# Designing a minibinder against ketosteroid isomerase

The target is ketosteroid isomerase from Mesorhizobium sp.

Target sequence: MSDTPNVEAAKGFFEAQRGDGLDAAINGYVHPDFRFVVSCVCNDELRALIPWAGYEHRGCEGYRRLITLLFSEYQSLACETTRFTDAGNQVFVEGHFRLRHRETAKIAESDFLVRLEMRNGRIVMGQMYENTAAIAEARRAD

Starting binder: SDMTPEEIIDRLFELTYELLVAIRAGDPAARAIYEEIQRYLDDPEIAELYREQFGPIALRYINRAMAQ

Folding the sequences together gives this model.
Amino acid sequence: MSDTPNVEAAKGFFEAQRGDGLDAAINGYVHPDFRFVVSCVCNDELRALIPWAGYEHRGCEGYRRLITLLFSEYQSLACETTRFTDAGNQVFVEGHFRLRHRETAKIAESDFLVRLEMRNGRIVMGQMYENTAAIAEARRAD
Amino acid sequence: SDMTPEEIIDRLFELTYELLVAIRAGDPAARAIYEEIQRYLDDPEIAELYREQFGPIALRYINRAMAQ
Repeated sequence: MSDTPNVEAAKGFFEAQRGDGLDAAINGYVHPDFRFVVSCVCNDELRALIPWAGYEHRGCEGYRRLITLLFSEYQSLACETTRFTDAGNQVFVEGHFRLRHRETAKIAESDFLVRLEMRNGRIVMGQMYENTAAIAEARRAD
Repeated sequence: SDMTPEEIIDRLFELTYELLVAIRAGDPAARAIYEEIQRYLDDPEIAELYREQFGPIALRYINRAMAQ
């Protein structure tokens, strides 16, 4: 089946991040009112365990800070998007990642789901659901 | 010409991301990016804000990576 416009935009966003990096993804596919959440909001306990999770990252600058914090701690060994599902004004993205923590050398591995909200063909909100226990444990020194 | 501390921190997030990409790619531009970051960090106020925003792990990693 051919991709819908919203799925094409979502695929473009992830492809740009893998290729030319963050600025290309933001400028090409993201709405100015963009917000991003890892797991949930208003969760200070989670935020204490994972500095980029448990709250909303606001704007394109907030997303840039999230991505920089993540990859300052984790080396990406693999990141795949395996399925894109069009749900009207939303796109659901399934995938898998494998990350190595730069200090502990522990591996964090997870399936994930990203819920994207779309507006006028651009991504206006994203929420990433992942195995936060794996991320938090890999950050712990033994 | 005159950047606020917040604007400098935003620039440092951009430079740090660019440095991480350059290190991964083995791109020799990494040295110049790292040196630009260090010039901002020569200001102790900015260095403290950087450590607060990034925590200690990111700075240790980039310093170690660039030390060979």

All structures and binding changes described here are computational predictions, and none has been checked by experiment.

## The binder's first and fourth helices

Step 1. What happens when binder Leu19, in helix 1, is mutated to Ala?

Prediction: The mutation is predicted to impair binding severely, leaving no reliable model of the complex. Leu19 has no persistent contact with the target, so the interface does not explain this. Its bulk may support the binder's own fold.

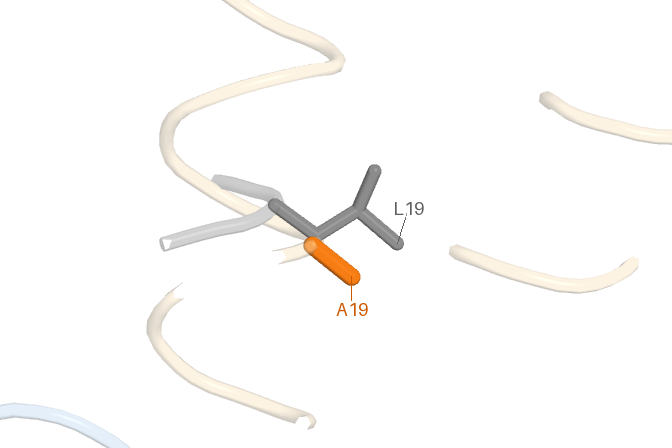
Leu19 to Ala, with no target residue near enough to draw; close-ups show the old side chain in gray, the new one in orange and target residues in blue. In every panel, a dashed line is a polar contact in that particular model; only those that persist from model to model count as bonds in the text.

Step 2. What does Ile57 to Thr do in binder helix 4?

Prediction: Binding is expected to stay about the same. Ile57 lies against target Glu73, His101 and Glu103. Thr loses the histidine but keeps the glutamates, suggesting that a smaller branched side chain is enough here.

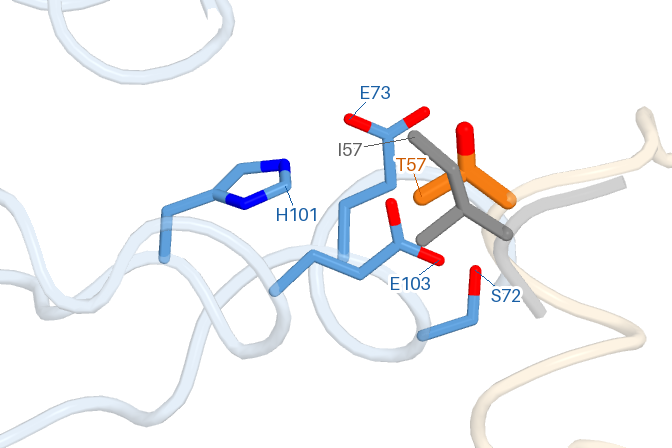
Ile57 to Thr, beside target Glu73, His101 and Glu103.

Step 3. How does Phe13 to Leu, in binder helix 1, fare?

Prediction: It is predicted to impair binding sharply. The ring rests on target Arg65, Thr68 and Leu69, whereas with Leu the binder cannot be placed with confidence. Leucine may fit this surface poorly, though hydrophobic too.

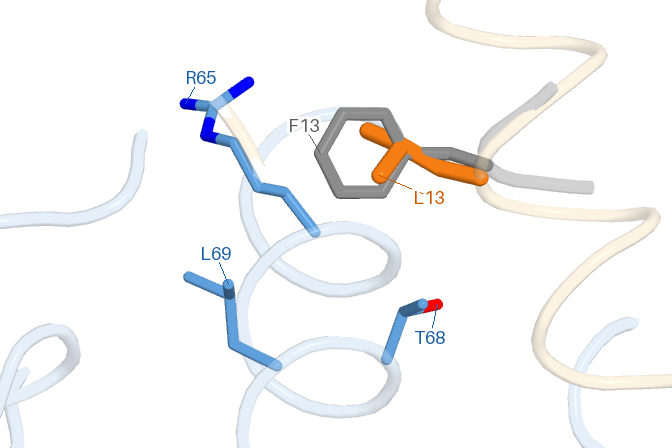
Phe13 to Leu, with target Arg65, Thr68 and Leu69.

Step 4. What follows from Arg60 to Asp in binder helix 4?

Prediction: Predicted binding is greatly impaired, and no dependable complex emerges. Arg60 forms a salt bridge with target Glu103, so reversing its charge probably turns attraction into repulsion.

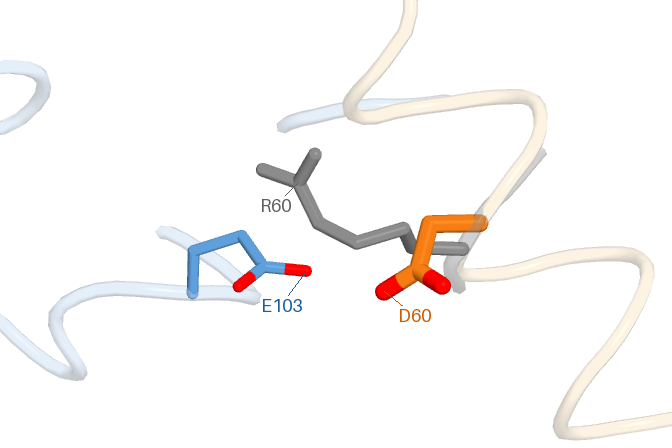
Arg60 to Asp, near target Glu103.

Step 5. What is the effect of Asp10 to Phe in binder helix 1?

Prediction: This is predicted to impair binding heavily, and the binder's placement becomes uncertain. Asp10 sits near the similarly charged target Glu61 but forms a salt bridge with target Arg65. Losing that bridge, or crowding the site with a ring, seems to outweigh any relief of repulsion.

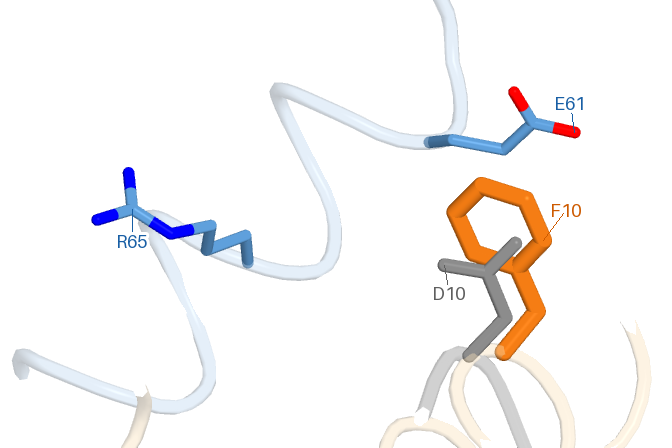
Asp10 to Phe, with target Glu61 and Arg65.

Step 6. What if Ala58 to Leu and Arg60 to Lys are combined in binder helix 4?

Prediction: The pair is predicted to impair binding greatly, with no trustworthy bound model. Ala58 only grazes target Ser72, and Leu may be too bulky there. Lys keeps the charge of Arg60 but may pair less well with target Glu103. Either could be responsible.

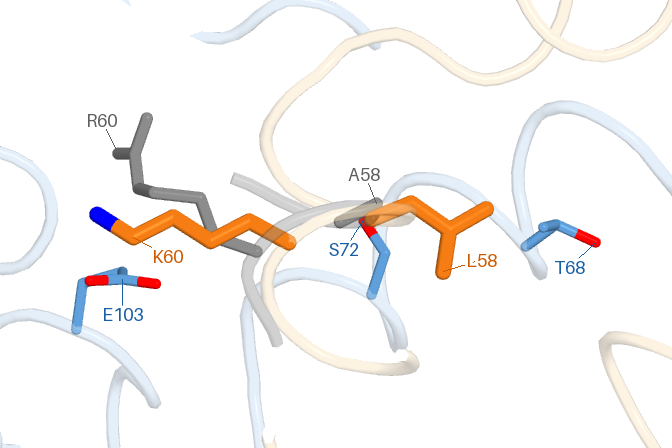
Ala58 to Leu and Arg60 to Lys, with target Thr68, Ser72 and Glu103.

## Around target Ser72 and Arg102

Step 7. What does Arg24 to Asp do in binder helix 1?

Prediction: It is predicted to improve binding greatly. Arg24 has no lasting partner on the target, while Asp forms a salt bridge with target Arg102, probably replacing repulsion with attraction. Elsewhere, binder Tyr17 gains contact with target Phe71, and binder Ile57 leaves target Glu73 and His101. This design becomes the parent sequence.

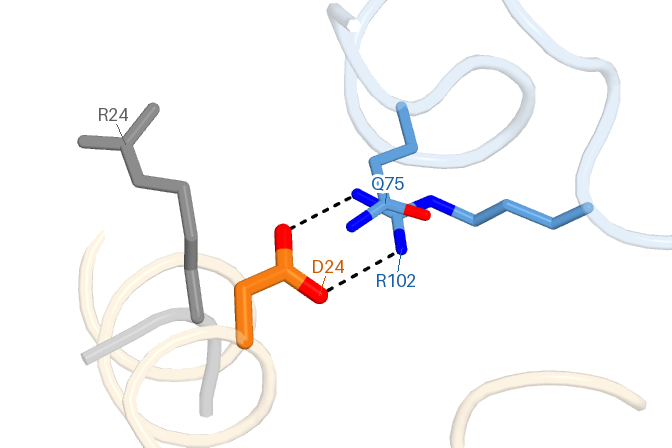
Arg24 to Asp, facing target Gln75 and Arg102.

Step 8. How does Ala58 to Pro, in binder helix 4, compare with the parent sequence?

Prediction: Modelled binding is essentially unchanged. Ala58 now rests against target Ser72, and Pro extends that contact to target Glu73. The compact ring appears to fit without adding any benefit, and it is not kept.

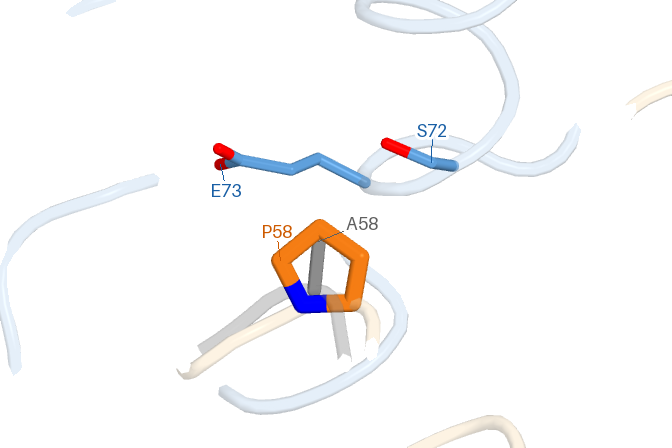
Ala58 to Pro, beside target Ser72 and Glu73.

Step 9. What comes of Tyr61 to Phe in binder helix 4?

Prediction: The mutation is predicted to improve binding. Tyr61 both lies against target Arg102 and hydrogen-bonds to it. Phe keeps only the packing, while binder Ile57 regains target Glu73. The ring seems to be what matters, and the hydroxyl may not repay the cost of shedding its water. Phe61 joins Asp24 in the parent sequence.

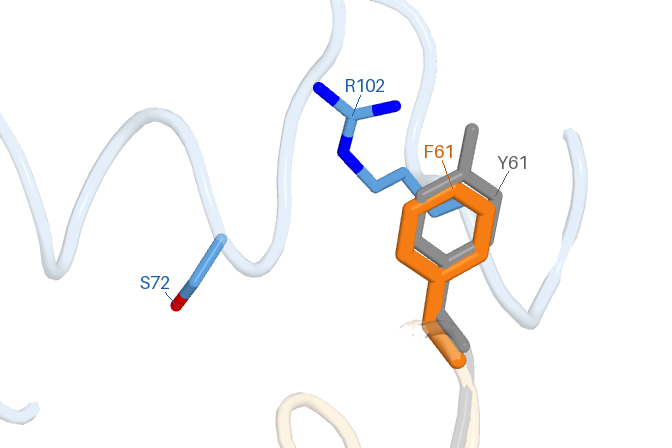
Tyr61 to Phe, with target Ser72 and Arg102.

Step 10. What happens with binder Asp24 to Ser?

Prediction: A large impairment of binding is predicted. Asp24 touches target Gln75 as well as pairing with Arg102, and Ser holds neither. Binder Leu20 also loses target Phe71. Polarity without negative charge appears insufficient.

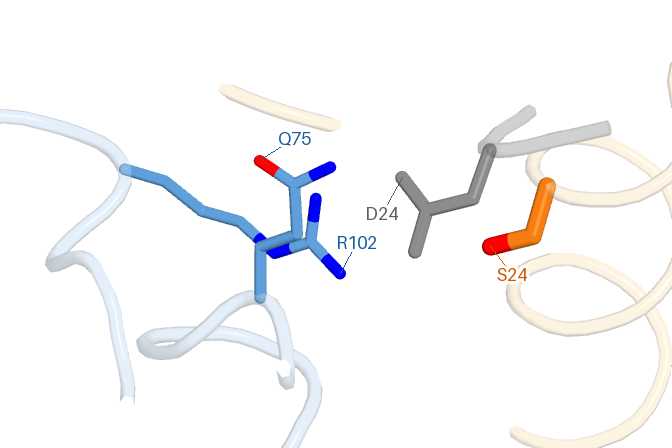
Asp24 to Ser, near target Gln75 and Arg102.

Step 11. How does the binder fare with Asp24 to Arg plus Gln53 to Asn, in helix 3?

Prediction: Together they are predicted to impair binding sharply. Arg24 gives up the contacts with target Gln75 and Arg102. Gln53 merely brushes target Leu69, and Asn is similarly marginal, near Arg65 and Leu69. Step 7 makes the reversal at position 24 the likelier cause.

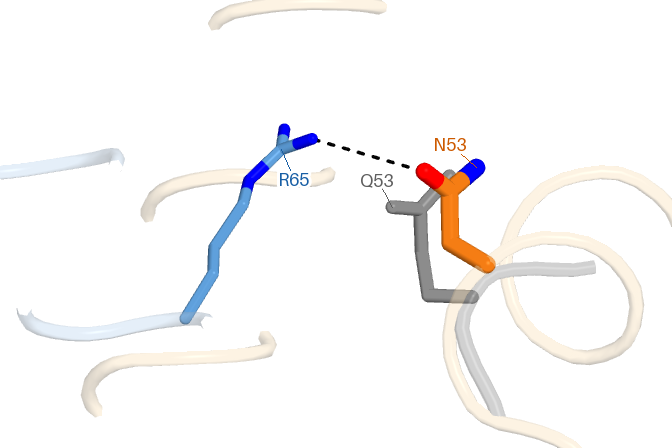
Gln53 to Asn, near target Arg65.

## The target's helical face and neighboring loop

Step 12. What do Glu6 to Tyr and Phe13 to Thr do together in binder helix 1?

Prediction: Binding is predicted to remain about level. Glu6 skims target Arg65, while Tyr finds no stable partner. Thr13 keeps target Arg65 and Thr68 and trades Leu69 for target Arg64. The binder's own Arg64 loses a salt bridge to target Glu103. A ring at position 13 is apparently not essential in this setting, though the contacts do not explain why Thr is tolerated when Leu was not. Neither mutation is kept.

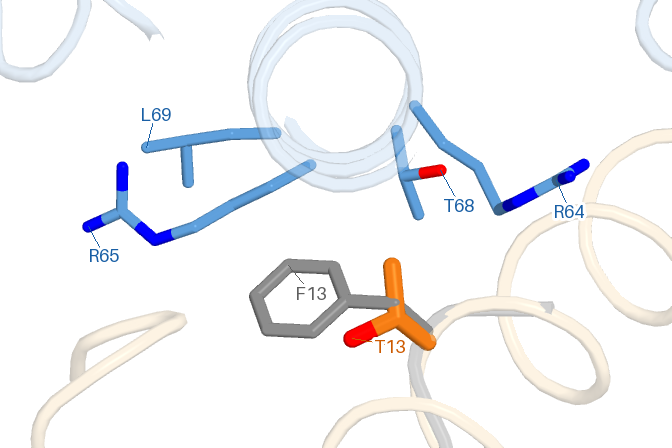
Phe13 to Thr, with target Arg64, Arg65, Thr68 and Leu69.

Step 13. What is the effect of binder Phe61 to Gln?

Prediction: It is predicted to impair binding substantially. Like Phe, Gln touches target Arg102, and it adds packing and a hydrogen bond with target Glu103. As in step 9, a flat ring against the arginine seems worth more than a hydrogen bond.

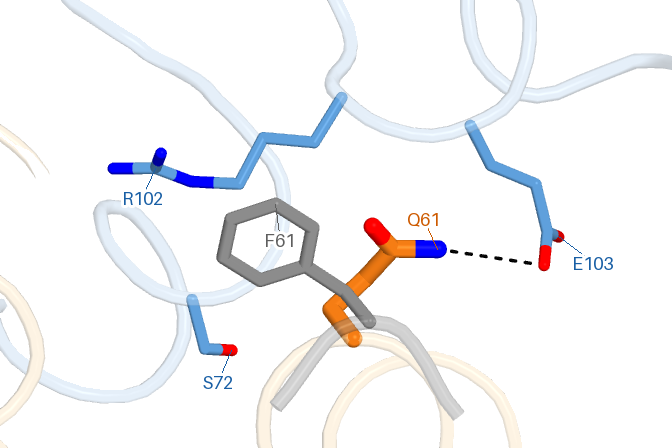
Phe61 to Gln, with target Ser72, Arg102 and Glu103.

Step 14. What does binder Glu6 to Val do alone?

Prediction: No real change in binding is expected. The faint contact with target Arg65 disappears, and so does the bridge between binder Arg64 and target Glu103. Both appear dispensable, and the parent sequence stays as it is.

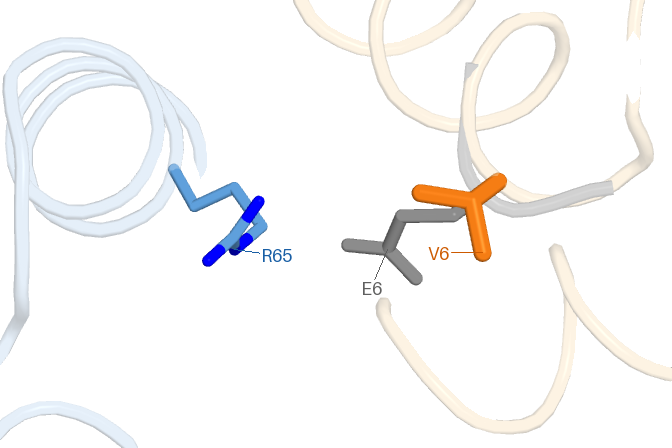
Glu6 to Val, near target Arg65.

Step 15. What follows from binder Asp24 to Trp?

Prediction: This is predicted to impair binding severely, and no convincing complex forms in the model. Trp cannot replace the salt bridge with target Arg102 and may crowd Gln75. Like Ser and Arg, it lacks the negative charge this site seems to favor.

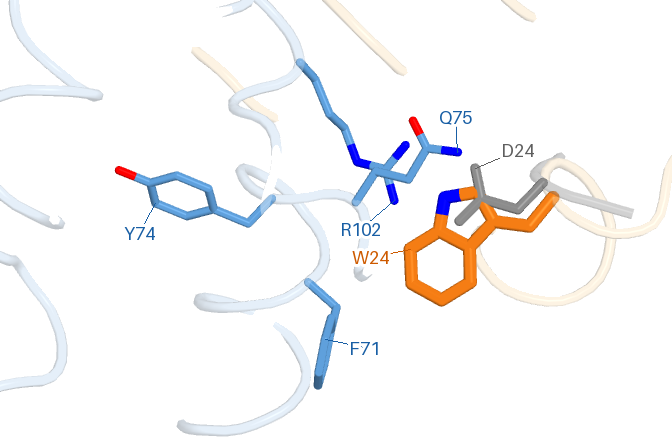
Asp24 to Trp, among target Phe71, Tyr74, Gln75 and Arg102.

Step 16. What if Tyr17 to Trp, in binder helix 1, accompanies Arg64 to Pro, in binder helix 4?

Prediction: Predicted binding is strongly impaired. Tyr17 nestles against target Leu22, Ile67, Thr68 and Phe71, and Trp keeps all but Thr68. Pro64 drops the salt bridge to target Glu103, but steps 12 and 14 suggest that this loss is tolerable. Proline may distort the helix, or the larger ring may shift the binder; the two effects cannot be separated.

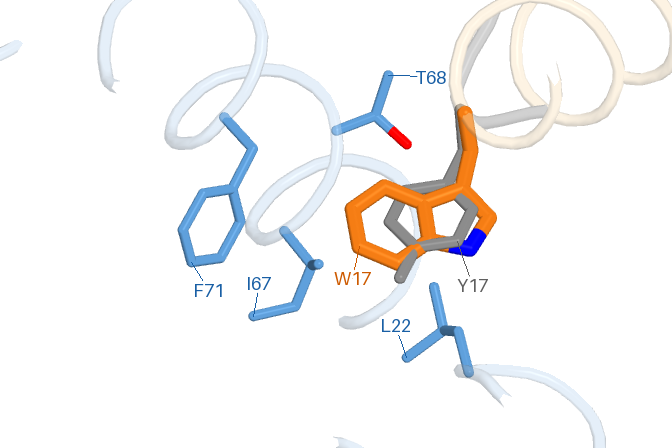
Tyr17 to Trp, with target Leu22, Ile67, Thr68 and Phe71.

Step 17. How do Ile9 to Met, in binder helix 1, and Ile57 to Val, in helix 4, fare together?

Prediction: They are predicted to improve binding. Ile9 just reaches target Arg65, whereas Met has no consistent target contact. Ile57 rests on target Glu73, and Val also meets Glu103. Val may seat the helix more snugly, or Met may help the binder's fold, but neither was tried alone. Both are carried forward.

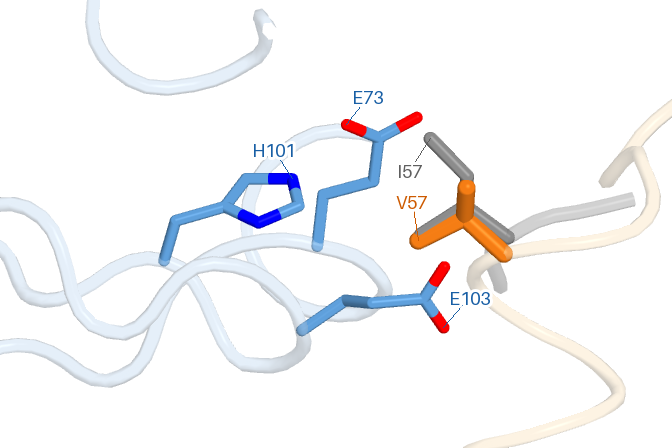
Ile57 to Val, beside target Glu73, His101 and Glu103.

## What the target favors

The best design carries Ile9 to Met, Arg24 to Asp, Ile57 to Val and Tyr61 to Phe. It is predicted to bind far better than the starting binder, with a confidently modelled interface.

Final binder: SDMTPEEIMDRLFELTYELLVAIDAGDPAARAIYEEIQRYLDDPEIAELYREQFGPVALRFINRAMAQ

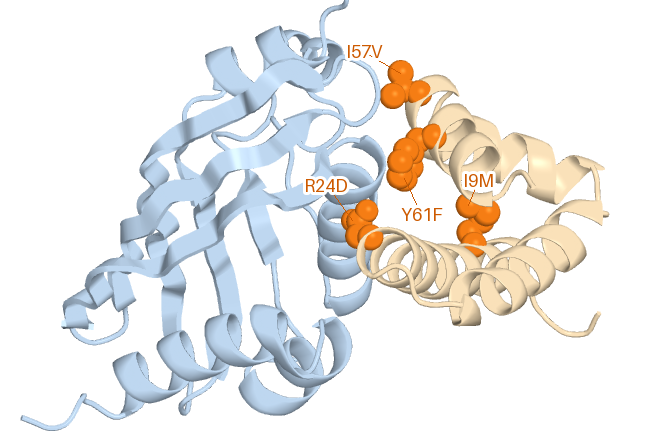
The final complex, with the target in pale blue, the binder in pale orange and side chains that differ from the start as orange spheres.

The predictions favor matched charges: binder Asp10 for target Arg65, Asp24 for target Arg102, and Arg60 for target Glu103. They also favor an aromatic ring at binder position 61 against Arg102, with Phe ahead of Tyr.

Binder Phe13, Thr16, Tyr17, Leu20 and Phe54 supply largely nonpolar packing over target Leu22 and the helical face from Arg65 to Ser72, although Thr16, Leu20 and Phe54 were never varied. Compact side chains suit binder positions 57 and 58, beside target Glu73 and Ser72, while position 6 appears permissive.

The predictions argue against removing or reversing those matched charges, trimming binder Leu19 to Ala, placing Leu at position 13, or trading the ring at position 61 for a polar side chain, even one that gains a hydrogen bond.